# Nanobody design against D-alanine--poly(phosphoribitol) ligase subunit 2

Target, from Burkholderiales: MTTPAEIEQQLIALIQSAILKKVDPEVPLLESGLLDSVAAVELMLAIESRFGCTVPITEAQEHLYSVRTLTDFVVANAA

Starting nanobody, numbered sequentially along the chain: QVQLQESGGGLVQAGGSLRLSCAVSGSLPSINVLGWYRQAPGKQREFVASIFSDGRTIYRDSVKGRFTISRDNAKNTVYLQMNSLKPEDTAVYYCNAILRYSTSVADLEEYWGQGTQVTVSS

Computed backbone of the complex, before any changes:
Amino acid sequence: MTTPAEIEQQLIALIQSAILKKVDPEVPLLESGLLDSVAAVELMLAIESRFGCTVPITEAQEHLYSVRTLTDFVVANAA
Amino acid sequence: QVQLQESGGGLVQAGGSLRLSCAVSGSLPSINVLGWYRQAPGKQREFVASIFSDGRTIYRDSVKGRFTISRDNAKNTVYLQMNSLKPEDTAVYYCNAILRYSTSVADLEEYWGQGTQVTVSS
Repeated sequence: MTTPAEIEQQLIALIQSAILKKVDPEVPLLESGLLDSVAAVELMLAIESRFGCTVPITEAQEHLYSVRTLTDFVVANAA
Repeated sequence: QVQLQESGGGLVQAGGSLRLSCAVSGSLPSINVLGWYRQAPGKQREFVASIFSDGRTIYRDSVKGRFTISRDNAKNTVYLQMNSLKPEDTAVYYCNAILRYSTSVADLEEYWGQGTQVTVSS
């Protein structure tokens, strides 16, 4: 039902709401400074709330690298 | 350093209510997130609700409107008021703390309580 493209668009909306800036799917969110640790925690919890999957704190740097990597994680782990 | 102790679990009828408490001992940085997760037998632990140190809350969709998270900063305690309980809410409930020491996600620290059993009978 929900496609990867739809998940990506939902994640873009969540991230833009958290940082109040437009974001491209390939932009390095953490390395660029767009997503700091507070915004990252808020985003990880929003993902748990909406998609039912948990981004482990110890793996946050890997999965929050970009919208694209986060989309891949959610597609693979959504309940 | 930081220790979490849950209380308030027990056996309750479907439709009933329980209030969980989690006492937090130790020093918390000014920016922190306290919350509740739950795990039913044979299932993965799942998010229930969180409350940020600034008062913002996030809930799992399935508990919105039934559960309320709150915190008392003077007592260093987080609460979960659970109303309209259903048998599917049966689980061990874990208190959780995410502590923010810097802007880097690499410096986040996470702590867990030992859990308190909630059983909802039909």

All structures and binding effects here are computed predictions, untested by experiment.

## Trial 1: leucine 108 to threonine

The binder's Leu108, in CDR3, rests against the target's Ser37, Val41 and Ile57. What does threonine here do to the predicted strength of the complex?

It weakens it greatly. No reliable binding pose emerges, probably because a short, polar side chain covers Val41 and Ile57 poorly.

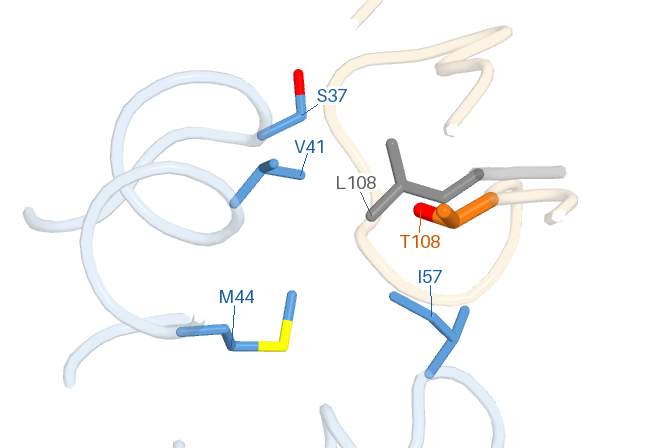
Leucine 108 to threonine beside target Ser37, Val41 and Ile57, with the old side chain gray, the new one orange and target residues blue. Throughout, dashed lines are the polar contacts of just the one model drawn; the discussion ignores those that don't recur across predictions.

## Trial 2: tyrosine 59 to threonine

The binder's Tyr59, in CDR2, makes a backbone hydrogen bond to target Ser49. How does predicted affinity change with threonine?

It holds steady. The bond survives, presumably because it needs no particular side chain. The starting design remains the current lead.

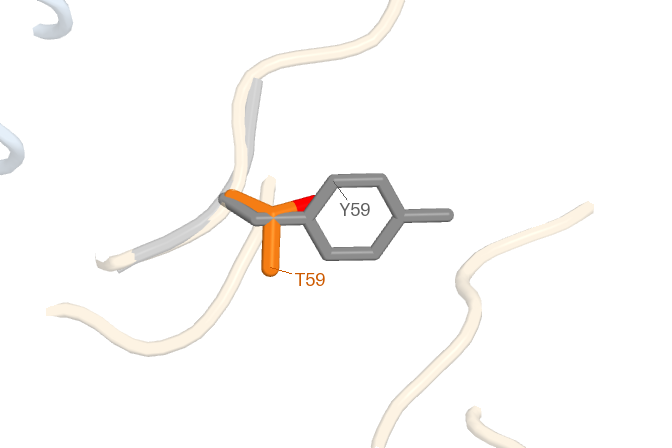
Tyrosine 59 to threonine, with no target residue close enough to draw.

## Trial 3: leucine 108 to valine

Valine keeps the nonpolar character of the binder's Leu108, which touches target Ser37, Val41 and Ile57. Is this a gain, a loss or neutral for predicted binding?

A loss. Val108 retains Val41 and Ile57 but not Ser37, and the binder's Ile98 slips off Ile57. Leucine's reach and shape seem to matter, so it stays.

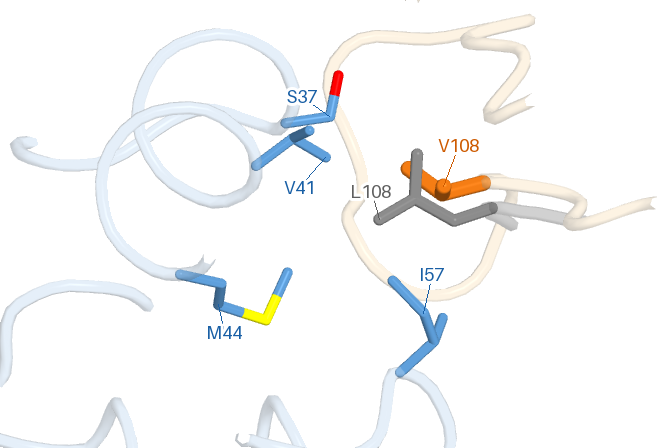
Leucine 108 to valine beside target Ser37, Val41, Met44 and Ile57.

## Trial 4: valine 33 to phenylalanine

The binder's Val33, in CDR1, only grazes target Val41 and Leu45. How does phenylalanine affect the modelled bound state?

It stabilises it. Phe33 settles against target Val38 and Val41, though the binder's Phe52 loses Val41. In this setting, the ring probably helps by covering nonpolar helix surface. This variant becomes the current lead.

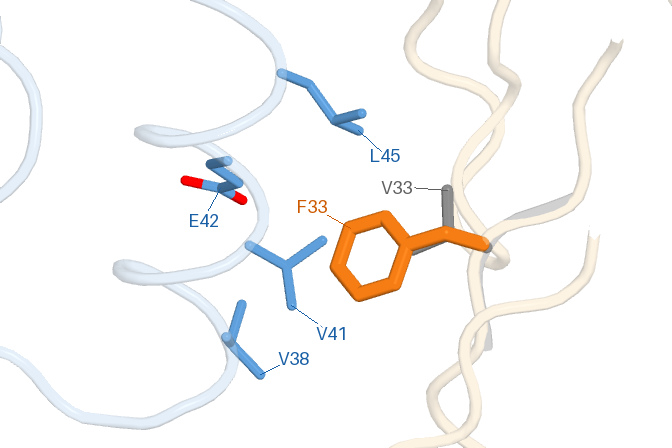
Valine 33 to phenylalanine near target Val38, Val41, Glu42 and Leu45.

## Trial 5: arginine 56 to glutamine, isoleucine 58 to leucine, isoleucine 98 to valine, serine 104 to glycine

In the binder's CDR2, Arg56 forms a salt bridge with target Glu42, and Ile58 meets Leu45 and Ser49. In CDR3, Ile98 touches target Val41 and Ile57, and Ser104 brushes Ser37. Does this variant gain or lose predicted affinity against the current lead?

It loses heavily, with no dependable pose. Removing the charge and altering nonpolar contacts could both hurt, but the replacements cannot be judged separately.

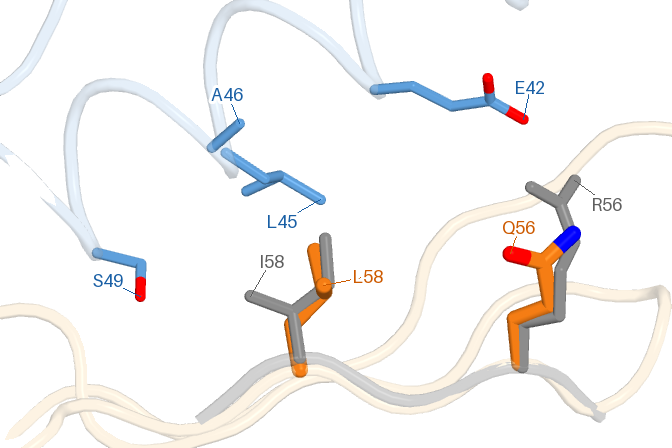
Isoleucine 58 to leucine and arginine 56 to glutamine, overlaid on the earlier pose near target Glu42, Leu45, Ala46 and Ser49.

## Trial 6: tyrosine 59 to threonine

With Phe33 in place, the binder's Tyr59 still bonds to target Ser49 through the backbone. Does threonine reduce predicted affinity?

No, it leaves it about as is. The bond again persists without the ring, and the current lead is unchanged.

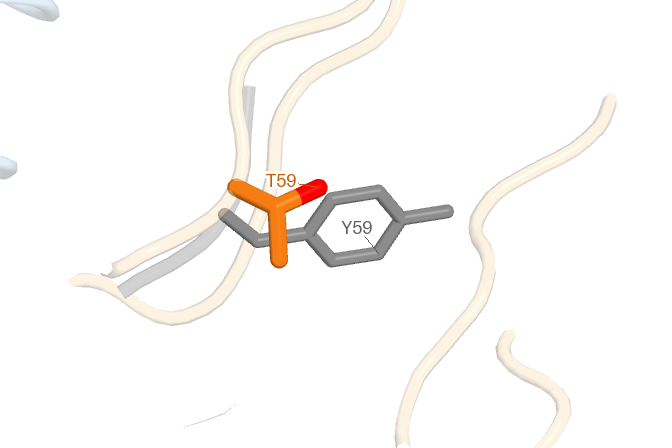
Tyrosine 59 to threonine, with no target residue within drawing range.

## Trial 7: isoleucine 31 to lysine

The binder's Ile31, in CDR1, lies against target Val38. What does lysine do to the predicted strength of the complex?

It strengthens it. Lys31 hardly touches Val38, which the binder's Phe52 now contacts. At target Glu48, the framework's Phe47 gains a backbone hydrogen bond while Tyr37 loses its hold. A positive charge may suit this acidic target, but the contacts give no clear explanation. Lys31 joins the current lead.

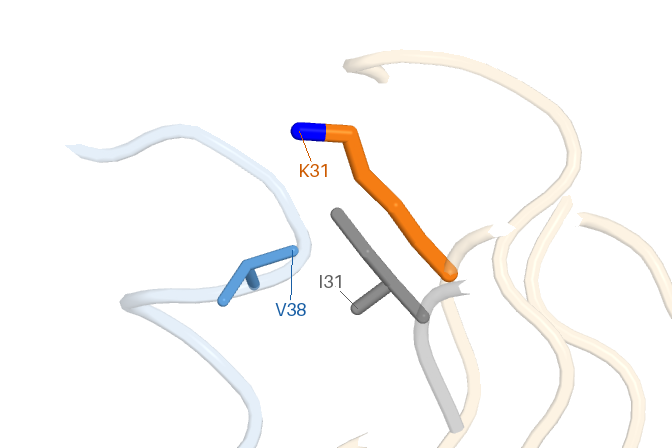
Isoleucine 31 to lysine beside target Val38.

## Trial 8: phenylalanine 33 to tryptophan, phenylalanine 52 to leucine, arginine 56 to histidine, leucine 108 to valine

The binder's Phe33 covers target Val38, Val41 and Glu42, and its Phe52 touches Val38. Arg56 pairs with target Glu42, while Leu108 meets Ser37, Val41 and Ile57. How does predicted affinity respond to these replacements?

It falls sharply, and no credible pose appears. Val108 was already unfavorable alone and may contribute, but the other effects are unresolved.

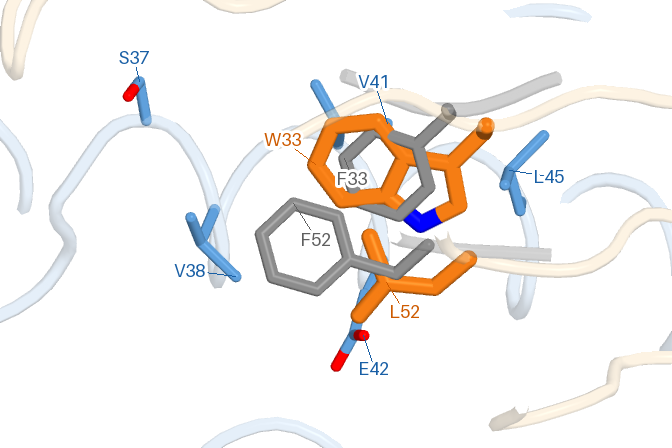
Phenylalanine 33 to tryptophan and phenylalanine 52 to leucine near target Ser37, Val38, Val41, Glu42 and Leu45.

## Trial 9: tyrosine 59 to threonine

The binder's Tyr59 now only skims target Ser49. Is threonine a gain, a loss or neutral for predicted binding?

Neutral. Thr59 makes no consistent target contact, suggesting that this position contributes little. Tyrosine stays in the current lead.

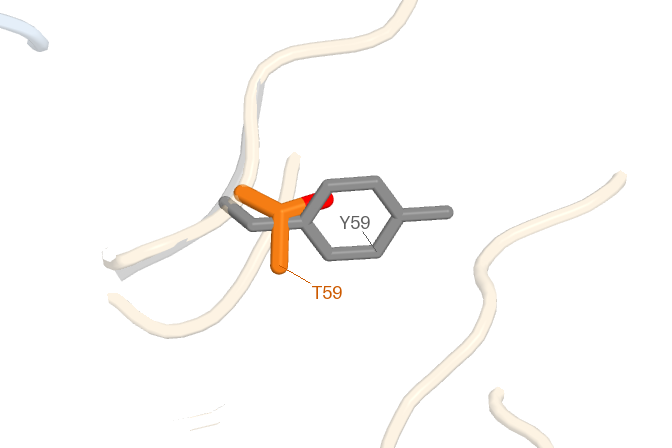
Tyrosine 59 to threonine, with no target residue near enough to show.

## Trial 10: serine 50 to arginine

The binder's Ser50, in CDR2, lightly touches target Leu45. How does arginine affect the modelled bound state?

It destabilises it severely, leaving no trustworthy pose. A long, charged side chain probably has too little room beside this nonpolar residue.

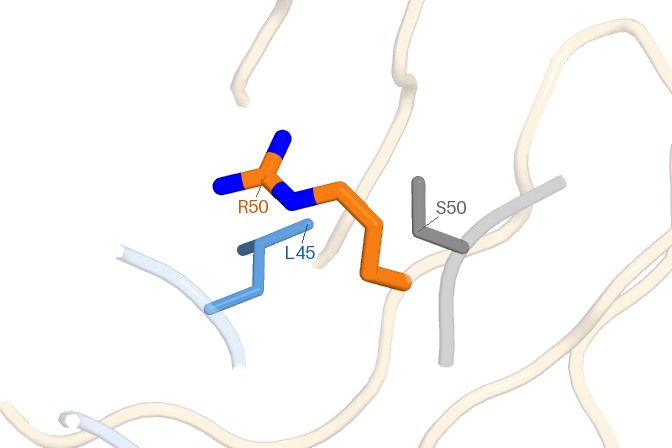
Serine 50 to arginine beside target Leu45.

## Trial 11: isoleucine 98 to glutamine

The binder's Ile98 spans the target's helical Val41 and loop residue Ile57. With glutamine, does it gain or lose predicted affinity?

It loses a great deal, and the pose becomes uncertain. A polar amide likely suits this greasy patch poorly, since it finds no hydrogen-bond partner in either side chain.

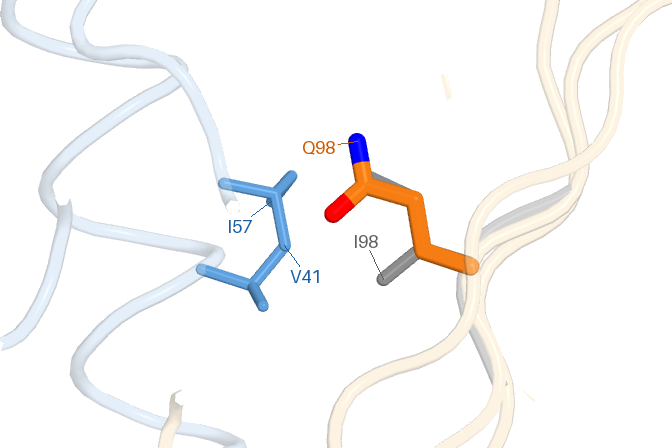
Isoleucine 98 to glutamine, overlaid on the earlier pose beside target Val41 and Ile57.

## Trial 12: leucine 108 to isoleucine

The binder's Leu108 still touches target Ser37, Val41 and Ile57. Does its isomer, isoleucine, reduce predicted affinity?

Yes, markedly. Ile108 keeps Ser37 and Ile57 but misses Val41, and the binder's Ile98 loses Ile57. Like threonine and valine, isoleucine branches next to the backbone, a shape that seems to fit badly here.

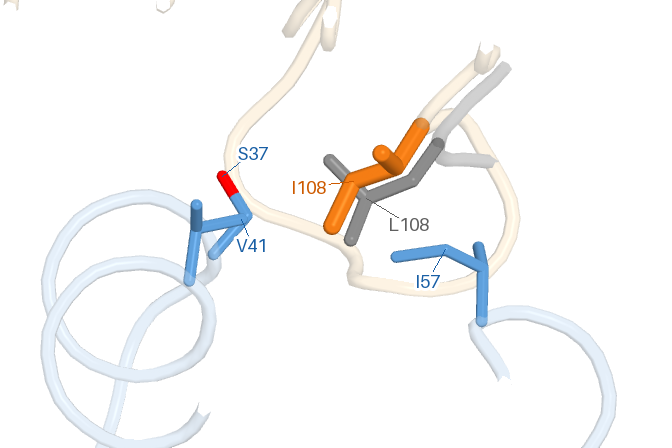
Leucine 108 to isoleucine beside target Ser37, Val41 and Ile57.

## Trial 13: arginine 100 to isoleucine

The binder's Arg100, in CDR3, hydrogen-bonds to target Ser37 and leans on Val38. What does isoleucine do to the predicted strength of the complex?

It strengthens it. Ile100 keeps Val38 and gives up the bond, while the binder's Phe33 gains target Leu45. A compact nonpolar side chain may complement Val38 well enough to offset the reduced contact with Ser37. This variant becomes the current lead.

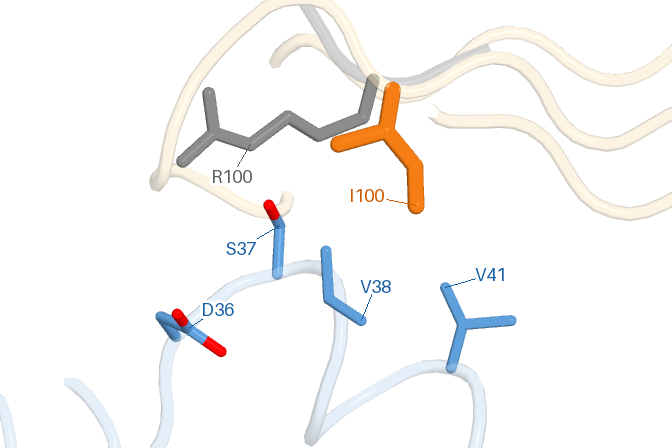
Arginine 100 to isoleucine near target Asp36, Ser37, Val38 and Val41.

## Trial 14: phenylalanine 33 to threonine, tyrosine 59 to threonine, threonine 103 to asparagine, glutamate 110 to glutamine

The binder's Phe33 covers target Val41, Glu42 and Leu45. Its Tyr59 and Thr103 make backbone hydrogen bonds to target Ser49 and Ser37 respectively, and Glu110 touches Ile57. How does predicted affinity change with these replacements?

It rises. Thr33 and Thr59 only brush the target, Asn103 has a backbone bond to Ser37, and Gln110 keeps Ile57. The binder's Phe52 regains Val41 and Glu42, apparently taking over from Phe33, and Lys31 settles on Val38. Shedding a negative charge may also help, but no single replacement can be credited. All four enter the current lead.

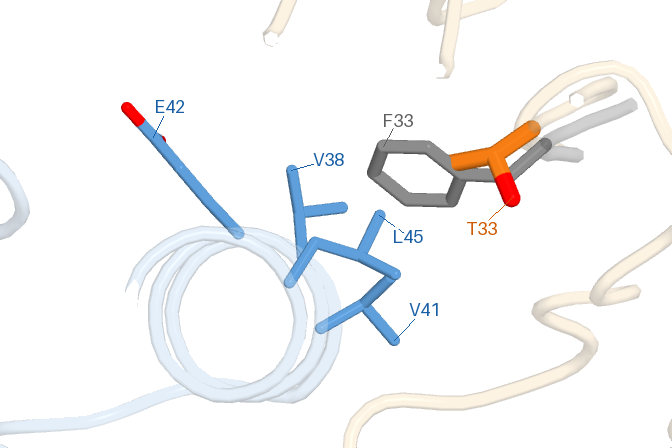
Phenylalanine 33 to threonine near target Val38, Val41, Glu42 and Leu45.

## Trial 15: isoleucine 98 to serine

The binder's Ile98 still spans target Val41 and Ile57. Is serine a gain, a loss or neutral for predicted binding?

A large loss. Ser98 has no lasting target contact, probably being too small and polar to cover the patch.

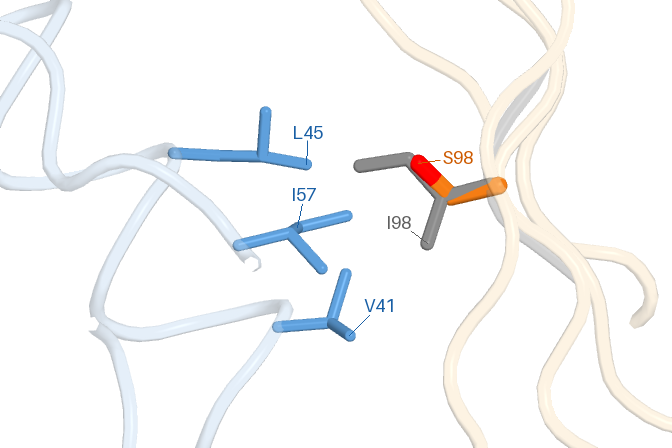
Isoleucine 98 to serine near target Val41, Leu45 and Ile57.

## Trial 16: threonine 59 to valine

The binder's Thr59 grazes target Ser49. How does valine affect the modelled bound state?

It leaves it essentially unaltered. Val59 touches Ser49 just as lightly, so the hydroxyl appears unimportant. The current lead keeps threonine.

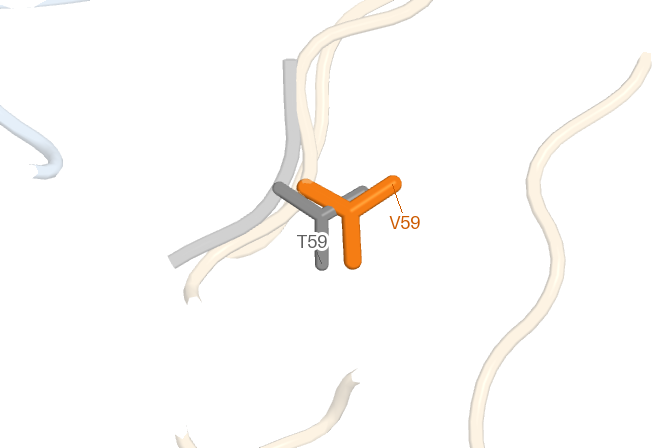
Threonine 59 to valine, with no target residue close enough to draw.

## Trial 17: serine 50 to leucine, arginine 56 to threonine, isoleucine 58 to valine, glutamine 110 to serine

The binder's Ser50 brushes target Leu45, and its Arg56 pairs with Glu42. Ile58 lies against target Glu42 and Leu45, and Gln110 against Ile57. Does this variant gain or lose predicted affinity?

It loses substantially, with no convincing pose. Crowding at position 50 and removal of the salt bridge are plausible causes, though neither is isolated.

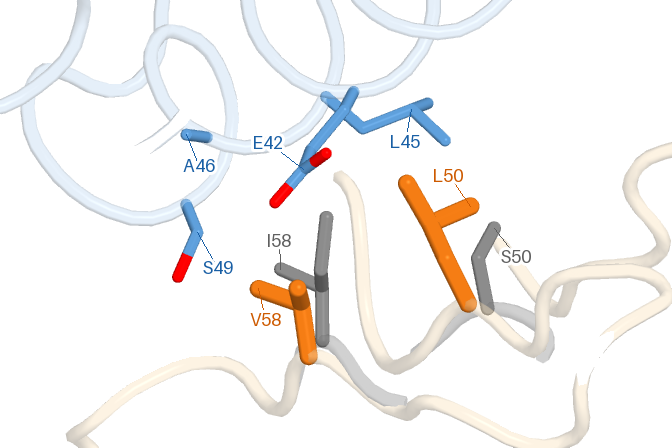
Isoleucine 58 to valine and serine 50 to leucine, overlaid on the earlier pose near target Glu42, Leu45, Ala46 and Ser49.

## Trial 18: isoleucine 98 to glutamine

In the current lead, which differs from that of trial 11, the binder's Ile98 contacts target Val41 and Ile57. Does glutamine reduce predicted affinity?

Yes, though less drastically than before. Gln98 only skims target Val41, Leu45 and Ile57, again suggesting a need for nonpolar bulk. Isoleucine stays.

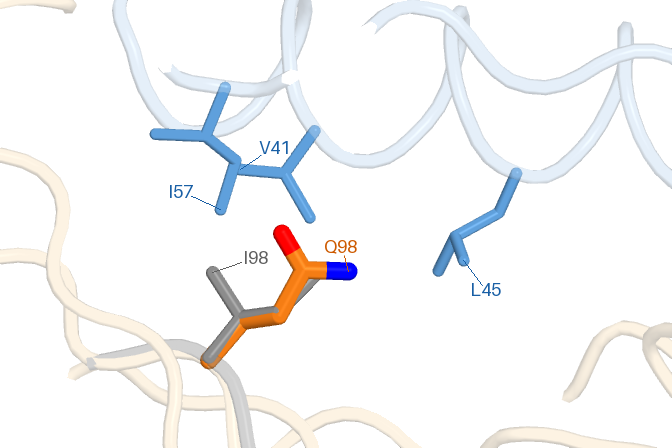
Isoleucine 98 to glutamine near target Val41, Leu45 and Ile57.

## Trial 19: valine 105 to tyrosine

The binder's Val105, in CDR3, nestles among the target's helical Leu30, Ala60 and Gln61. What does tyrosine do to the predicted strength of the complex?

It weakens it greatly. Tyr105 keeps those partners, adds target Ser37, Ala40 and Leu64, and hydrogen-bonds to the backbone of Leu35. The binder's Ser104, however, loses its backbone bond to Ser37. The ring may distort the loop, but the contacts do not account for so large a drop. Valine stays.

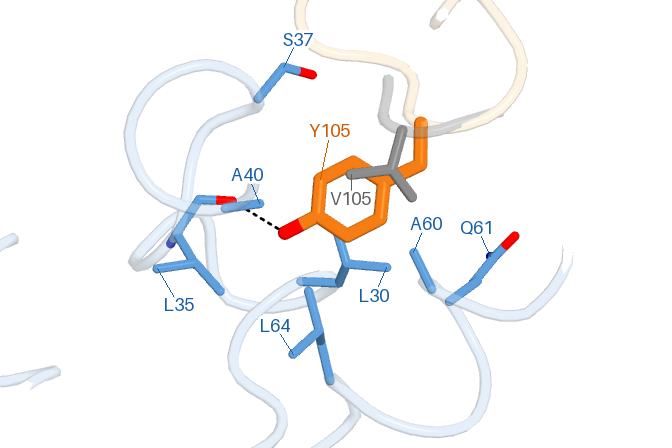
Valine 105 to tyrosine among target Leu30, Leu35, Ser37, Ala40, Ala60, Gln61 and Leu64.

## The overall best design

The best design comes from trial 14 and carries Lys31, Thr33, Thr59, Ile100, Asn103 and Gln110. Its interface is modelled with confidence, and it is predicted to bind far better than the start.

Final sequence: QVQLQESGGGLVQAGGSLRLSCAVSGSLPSKNTLGWYRQAPGKQREFVASIFSDGRTITRDSVKGRFTISRDNAKNTVYLQMNSLKPEDTAVYYCNAILIYSNSVADLEQYWGQGTQVTVSS

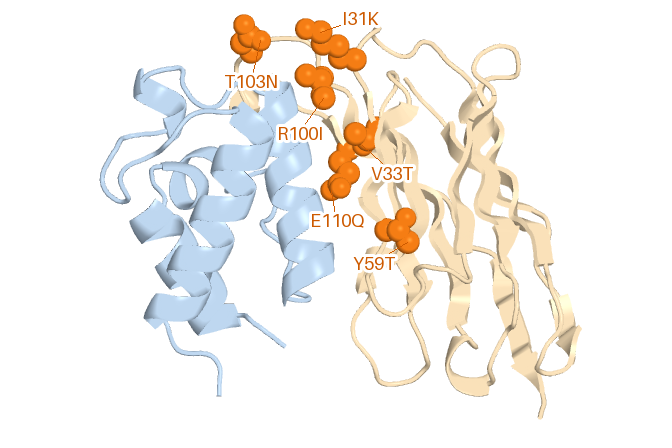
The whole final complex, with the target pale blue, the binder pale orange and side chains that differ from the start as orange spheres.

## What this target wants from a binder

The predictions favor well-fitted nonpolar side chains in CDR3: Ile98 and Leu108 over target Val41 and Ile57, Ile100 over Val38 and Val41, and compact Val105 among Leu30, Ala60 and Gln61. Binder residues 102 to 104 add backbone hydrogen bonds to target Ser37.

Along the target's helix, the binder's Phe47, Phe52 and Ile58 cover Leu45, Tyr37 bonds to Glu48, and Arg56 pairs with Glu42. These look worth keeping, although none was replaced alone. Lysine is favored over isoleucine at binder position 31, position 33 can be aromatic or small depending on the surrounding design, and position 59 is tolerant.

The predictions disfavor polar residues at binder position 98, branching next to the backbone at 108, arginine and perhaps other large residues at 50, and tyrosine at 105, despite its extra contacts.